Q: What chemical problem does this site pose?

A: The target, an auto-transporter adhesin head GIN domain-containing protein from Lacinutrix, presents hydrophobic side chains beside exposed loop backbone and charges of both signs. A binder has to cover the greasy parts while satisfying the polar ones. The structures and binding effects here, however believable, are computed rather than measured.

Q: The target sequence is: MLKQSAYRDSVKQNINLIKMMDSVQMNVLKSNQVMSVFSKSKTVRIEIYDGGQLDGDRITLKANDKTLLTNFETKAEPKVVNLELNAKKTALVLTANNVGTMSTNTAVIEIFVDGQKIRALTNLKTNESTQVDLYLK

The starting binder, a nanobody, is: QVQLVESGGGLVQAGGSLRLSCAASGSISSSLFMGWYRQAPGKQRELVATIFSNGITDYADSVKGRFTISRDNAKNTVYLQMNSLKPEDTAVYYCRHIVSEDGDLYDYWGQGTQVTVSS

This is the structural model for those sequences.
Amino acid sequence: MLKQSAYRDSVKQNINLIKMMDSVQMNVLKSNQVMSVFSKSKTVRIEIYDGGQLDGDRITLKANDKTLLTNFETKAEPKVVNLELNAKKTALVLTANNVGTMSTNTAVIEIFVDGQKIRALTNLKTNESTQVDLYLK
Amino acid sequence: QVQLVESGGGLVQAGGSLRLSCAASGSISSSLFMGWYRQAPGKQRELVATIFSNGITDYADSVKGRFTISRDNAKNTVYLQMNSLKPEDTAVYYCRHIVSEDGDLYDYWGQGTQVTVSS
């Protein structure tokens, strides 16, 4: 039995859920799930905000080894991150640093790619992560 | 068991208006996300308008300025005011709620209501 601290259930779910990107523009992205996004362009715009009650939710965002946001408090105002894709695959990992006054940390990730907007609603407990794989075609 | 019930669809002439509503049955907390989607015959379902519990809204480009989404959190109900309707707005309109219960997210869809816009 392969055990990794963060991935046991996620590996099973990733096999089943990889490539579930579709025309429905609000995806629910749970802990340890991975969503795949394909881009023709090297530039991708990412917006992160809180769609619910502002209760001090904080997140850390990484693209591969590079930290883009550290312990960032999400607000209704979108935080814009523009990203250059320098590799065939970029693993965009969002980690919840806390869970405010609700039982989970919720955030909305919007990815503007090839003239389309792809949105995901995340729902994470402290130290849980979810991932978007950005593939450069 | 939550059920979403859409109402307000029907037949209307181009340039007219309709107001859709979608109520969640059952006892639930207010939804984090409510939305309207539509599907025309032979086409994929597409997003029309969305609203979060804190009031943030978004609209498909094809409906901006003509459609307005709103919500009544006390009734767990979402509305879509559709003005200046065009034949290309003809579709089945579906409401969607994403609800947080016991630390999990639940994704609910209504059965749809037909909107037909005649030229």
């Amino acid at each position: 039995m392969l055990k990794q601290s963060a991935y046991r259930d996620s590996v099973k779910q990733n096999i089943n859920l990889i490539k579930m990107m579709d025309s429905v523009q609000m995806n629910v992205l749970k802990s340890n799930q991975v969503m795949s996004v394909f881009s023709k362009s090297k530039t991708v715009r990412i917006e992160i905000y809180d769609g619910g009650q502002l209760d001090g939710d904080r997140i850390t965002l990484k693209a591969n080894d590079k930290t883009l946001l550290t312990n960032f408090e999400t607000k209704a105002e979108p935080k814009v991150v523009n990203l250059e894709l320098n590799a065939k695959k970029t693993a965009l990992v969002l980690t919840a640093n806390n869970v405010g006054t609700m039982s989970t940390n919720t955030a909305v990730i919007e990815i503007f790619v090839d003239g389309q907007k792809i949105r995901a609603l995340t729902n994470l407990k402290t130290n849980e992560s979810t991932q978007v794989d950005l593939y450069l075609k | 068991q939550v059920q979403l019930v859409e109402s307000g669809g029907g037949l209307v002439q181009a340039g007219g208006s309709l107001r859709l509503s979608c109520a969640a049955s059952g006892s639930i907390s207010s939804s984090l996300f409510m939305g309207w989607y539509r599907q025309a015959p032979g086409k994929q379902r597409e997003l029309v308008a969305t609203i979060f519990s804190n009031g943030i809204t978004d609209y498909a480009d094809s409906v901006k300025g003509r459609f307005t989404i709103s919500r009544d959190n006390a009734k767990n109900t979402v509305y879509l005011q559709m003005n200046s309707l065009k034949p290309e707005d003809t579709a089945v309109y579906y409401c969607r709620h994403i609800v947080s219960e016991d630390g999990d997210l639940y994704d609910y869809w209504g059965q749809g209501t037909q909107v037909t816009v005649s030229s």

Numbering runs sequentially along each chain, with no antibody scheme. Trial 1 is T50R+L105I. The binder's T50, in CDR2, hydrogen-bonds to target R119, and L105, in CDR3, rests against target V28, L121 and N123. Would binding suffer?

A: Yes, predicted binding suffers badly, and no reliable pose emerges. Arginine facing target R119 may be repelled, though the differently branched isoleucine could also fit poorly. The starting design remains the running best.

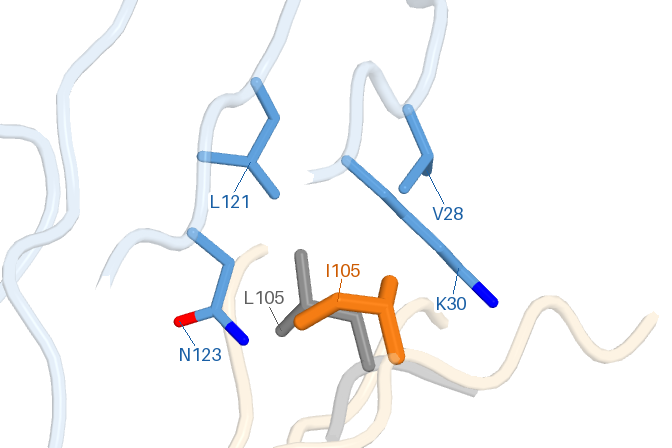
L105I laid onto the earlier pose near target V28, L121 and N123, with the old side chain gray, the new one orange and target residues blue. In every panel, a dashed line is a polar contact in that particular model; a bond that most other predictions lack is treated as absent in the text.

Q: Trial 2 is I56V, in CDR2, where isoleucine lies against target Y49 and A76. Is the result a stronger or weaker binder?

A: Weaker, by prediction, so it is dropped. Valine only grazes Y49. Being a carbon shorter, it probably cannot fill the space in this pose.

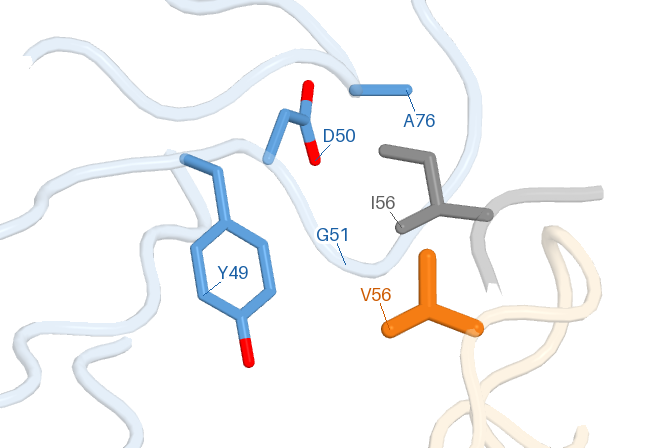
I56V beside target Y49 and A76.

Q: Trial 3 is F33Y. This CDR1 ring sits against target M26. Does the mutation favour binding or disfavour it?

A: The prediction strongly disfavours it, and it is discarded. No dependable pose results, so contacts cannot explain the loss. The added hydroxyl may lack room or a polar partner.

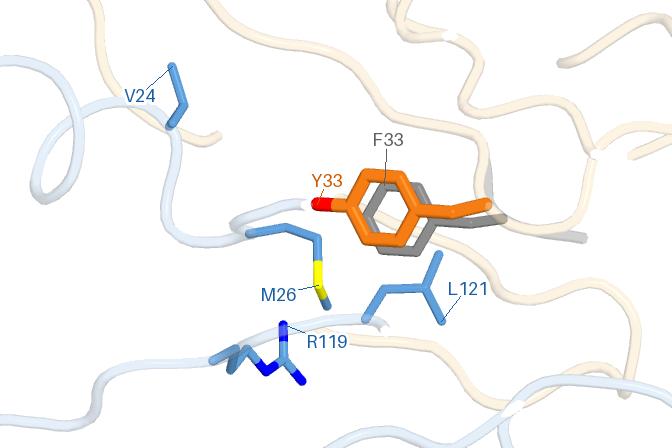
F33Y near target V24, M26, R119 and L121.

Q: Trial 4 is T50F+F52L, both in CDR2. T50 bonds to target R119, while F52 covers target M26, Y49, G51 and V108. Up, down or flat for binding?

A: Up, as modelled, making this the running best. F50 lies against M26 and R119, whereas L52 only brushes Y49, G51 and V108. The pose moves: binder L32 and S100 reach target N123, while binder N54 loses its bonds to G51 and G103 its bond to N123. The new ring plausibly outweighs the lost one, but neither mutation is tested alone.

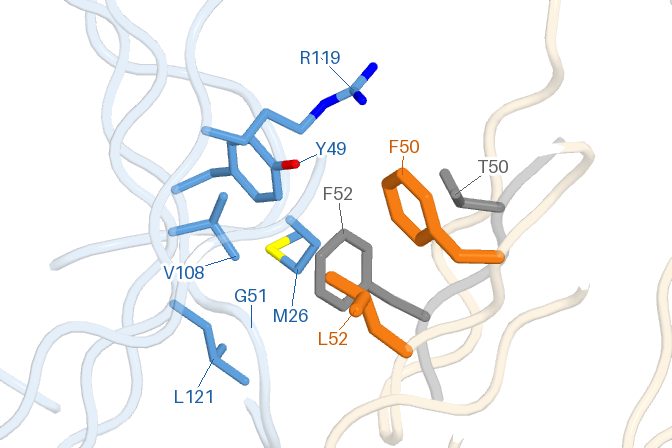
T50F+F52L among target M26, Y49, V108 and R119.

Q: Trial 5 is S100K, in CDR3, replacing the serine that now hydrogen-bonds to target N123. Would that hurt binding?

A: No, binding is predicted to improve, and this becomes the running best. K100 bonds to both the backbone and side chain of target T104, and lies along T104 and T106. As the pose adjusts, binder G103 regains N123 and L105 packs against target L121, though L32 leaves N123 and S53 loses its bond to target G51. Lysine probably suits these threonines because it has a long nonpolar stem and a hydrogen-bonding tip.

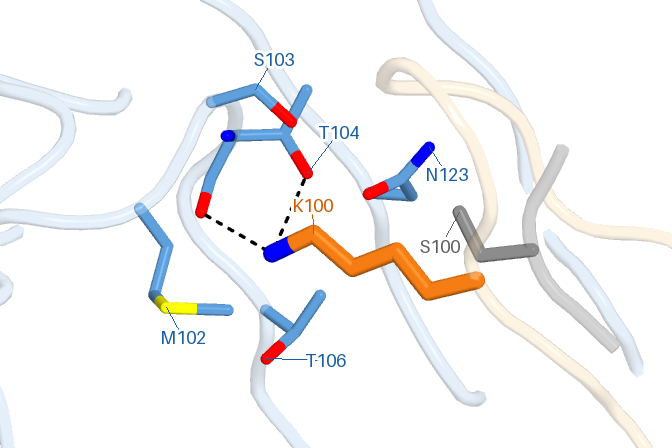
S100K beside target T104, T106 and N123.

Q: Trial 6 is N54Q+D104M. In CDR2, N54 bonds to the backbone of target D50 and G52; in CDR3, D104 hardly meets target N123. Stronger or weaker?

A: Much weaker in the prediction, with no trustworthy pose, so neither is kept. Glutamine's extra length may misplace the amide against the target loop, although methionine could share the blame.

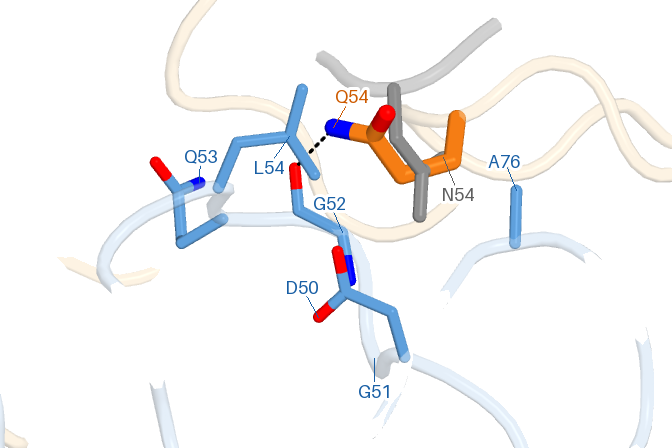
N54Q at target D50, G51 and G52.

Q: Trial 7 is D58G+R96I. CDR2's D58 forms salt bridges with target K117 and R119, close to the like-charged E110. CDR3's R96 bonds to the backbone of target M26. Is binding favoured or disfavoured?

A: Heavily disfavoured, as computed, and the pair is rejected. The complex has no convincing pose. Neither replacement side chain can make those polar interactions, but which loss matters more is unresolved.

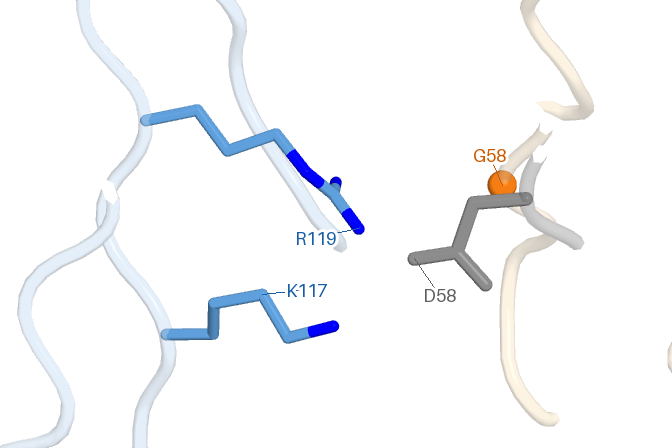
D58G opposite target K117 and R119.

Q: Trial 8 is L32G+K100Q. L32, in CDR1, skims target G51, G52 and T106, while K100 holds target T104 and T106. Does binding go up, go down or stay flat?

A: Sharply down, by prediction, leaving the running best unchanged. G32 just grazes G51. Q100 hydrogen-bonds to T104 and N123, but lacks lysine's packing and its bond to the T104 backbone. Those losses may matter, and glycine may also loosen CDR1.

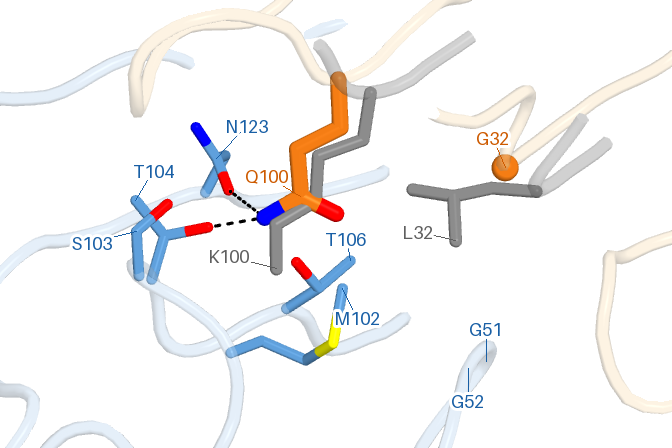
L32G+K100Q near target G51, T104, T106 and N123.

Q: Trial 9 is N54W+K100L, replacing the asparagine on the backbone of target D50 and G52 and the lysine on target T104 and T106. Would binding suffer?

A: Yes, a large loss is predicted, and both are set aside. In a shifted pose, W54 lies against target D50, G52 and L54 and bonds to the G52 backbone, while L100 scarcely reaches target T104 and N123. The added bulk seemingly cannot repay the lost hydrogen bonds.

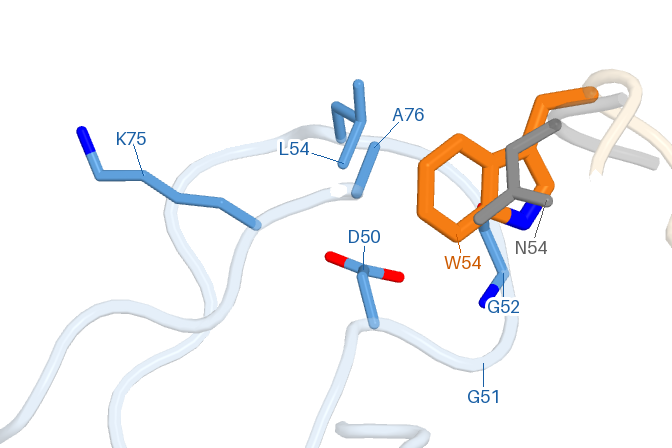
N54W beside target D50, G52 and L54.

Q: Trial 10 is R96Y+Y108R, both in CDR3. R96 bonds to the target's M26 backbone, and Y108 has no lasting target contact. Would you call the result stronger or weaker?

A: Far weaker, as modelled, so it goes no further. Neither new residue keeps a contact with the target. Losing arginine's backbone bond is the likelier cause, though the mutation at 108 could disturb the loop.

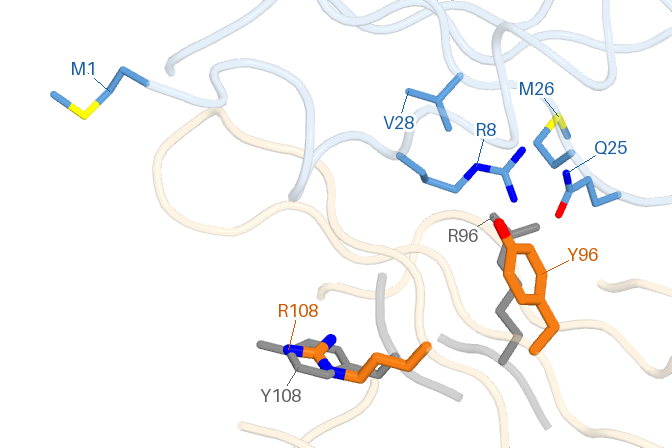
R96Y+Y108R near target R8, Q25, M26 and V28.

Q: Trial 11 is L52R+D58K. L52 now leans on target Y49, and D58 pairs with target K117 and R119 near E110. Does this favour binding or disfavour it?

A: It is predicted to disfavour binding greatly and is not kept. R52 stays on Y49 and adds a salt bridge and a backbone bond to target D50. K58 pairs with E110 but sits near the positive R119. The pose shifts, and although binder L32 gains packing, F50 leaves target M26, I56 leaves Y49 and N54 loses D50. New salt bridges apparently do not make up for the old ones and the displaced packing.

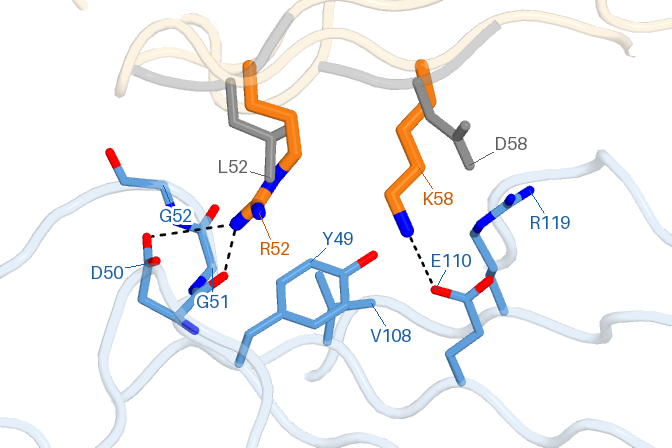
L52R+D58K among target Y49, D50, E110 and R119.

Q: Trial 12 is I98F+G103Q, in CDR3. I98 rests on target L121, and the backbone of G103 bonds to target N123. Up, down or flat?

A: Down, in the prediction, so the running best stands. F98 trades L121 for target M26 and V28. Q103 keeps the backbone bond, touches target T104 and bonds to target K125, while binder S53 and N54 gain bonds to target G51. These contacts do not explain the decline; losing L121 or glycine's flexibility might.

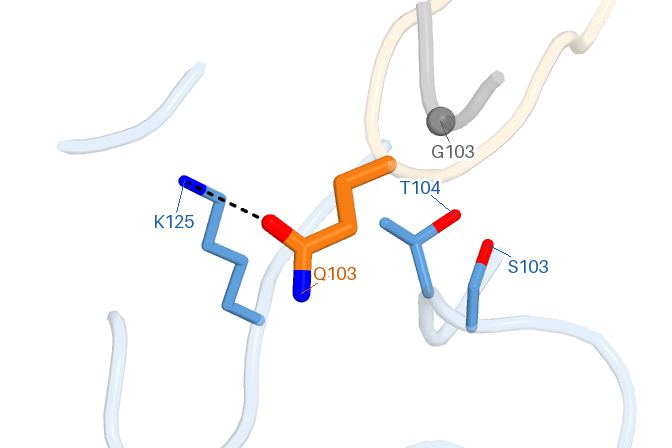
G103Q beside target T104 and K125.

Q: Trial 13 is D107V+Y108L, at the end of CDR3. D107 lightly touches target K3 and V28, and Y108 has no stable target partner. Would binding be harmed?

A: Yes, modelled binding declines, and both are dropped. V107 merely brushes V28, and L108 meets target Q4. Such peripheral contacts offer no clear explanation.

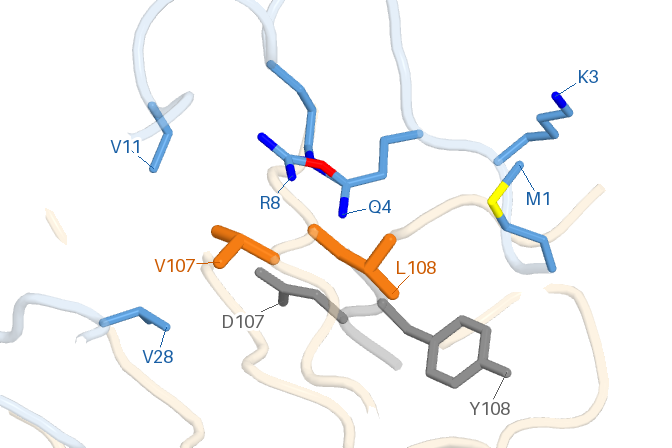
D107V+Y108L near target K3, Q4 and V28.

Q: Trial 14 is D58P+D107R, replacing the aspartate paired with target K117 and R119 and the one grazing target K3 and V28. Stronger binder or weaker?

A: Predicted to be much weaker, so neither carries forward. The pose moves, R107 settles against V28, and P58 has no lasting target contact. The missing salt bridges are a likely cause, and proline may also distort the binder's backbone.

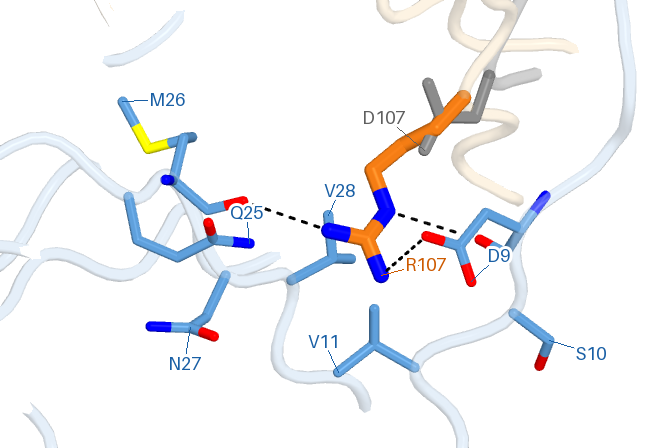
D107R near target M26, N27 and V28.

Q: Trial 15 is L52F+I56V. L52 contacts target Y49, while I56 contacts Y49 and A76. Is binding favoured or disfavoured?

A: Favoured, as computed, giving a new running best. The restored F52 spans target M26, Y49, G51, V108 and L121. With the pose shifted, V56 reaches both Y49 and A76, binder L32 meets L121, and binder S53 and N54 regain bonds to G51. The ring probably fills this hydrophobic patch better than leucine. Valine, unfavourable alone in trial 2, seems to be accommodated here, but is not shown to help.

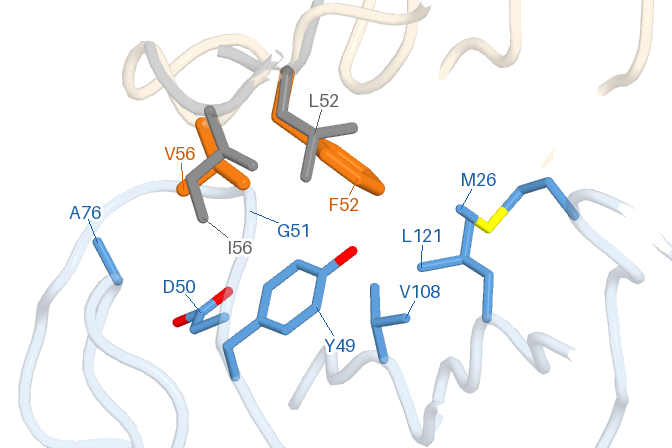
L52F+I56V among target M26, Y49, A76, V108 and L121.

Q: Trial 16 is T57I+G103V. T57, in CDR2, makes no persistent target contact, and G103 bonds through its backbone to target N123. Is binding up, down or flat?

A: Down, by prediction, and the pair is discarded. I57 still has no target partner. V103 keeps the backbone bond and meets target T104 and K125. Binder N54 gains contacts with target D50 and L54, and binder D102 with target S103, but L32 leaves L121 and S53 and N54 lose bonds to G51. That weakened hold on the glycine loop may outweigh the gains.

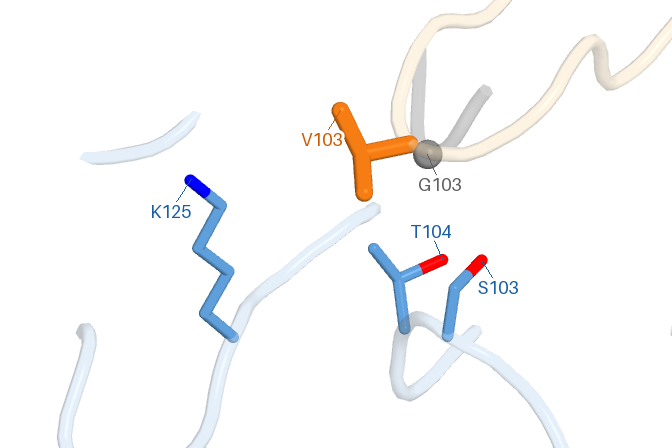
G103V beside target T104 and K125.

Q: Which design is best overall?

A: The one from trial 15, which differs from the start by T50F+I56V+S100K. It is predicted to bind far better, with a confidently modelled interface. Its sequence is: QVQLVESGGGLVQAGGSLRLSCAASGSISSSLFMGWYRQAPGKQRELVAFIFSNGVTDYADSVKGRFTISRDNAKNTVYLQMNSLKPEDTAVYYCRHIVKEDGDLYDYWGQGTQVTVSS

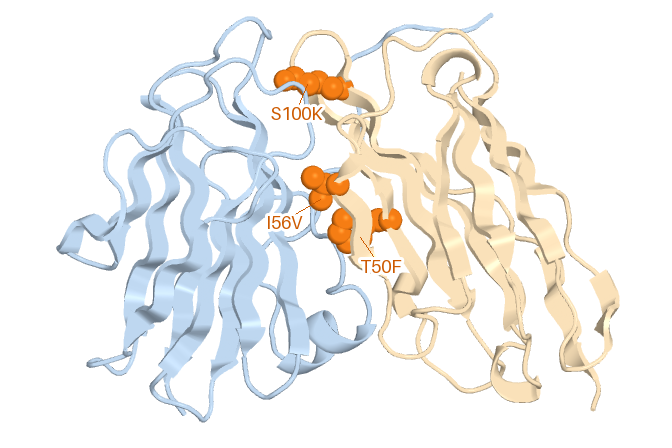
The whole final complex, with the target pale blue, the binder pale orange and side chains that differ from the start as orange spheres.

Q: What does this target want from a binder?

A: The predictions favour phenylalanines at binder positions 33, 50 and 52 around target M26, with F50 also against R119 and F52 reaching Y49, V108 and L121. Aliphatic residues complete the packing: L32, I98 and L105 on target L121, and valine or isoleucine at 56, depending on the pose, on Y49 and A76.

Around that core, they favour binder S53 and N54 on the backbone of the target's D50–G52 loop, an acidic D58 facing K117 and R119, R96 on the M26 backbone, K100 along T104 and T106, and glycine at 103 by N123.

They argue against a hydroxyl on ring 33, positive charge facing target R119, larger residues at 54 or 103, and replacing D58, R96 or K100. Apart from F33Y, these warnings come from paired mutations, so the blame on any one position is an inference.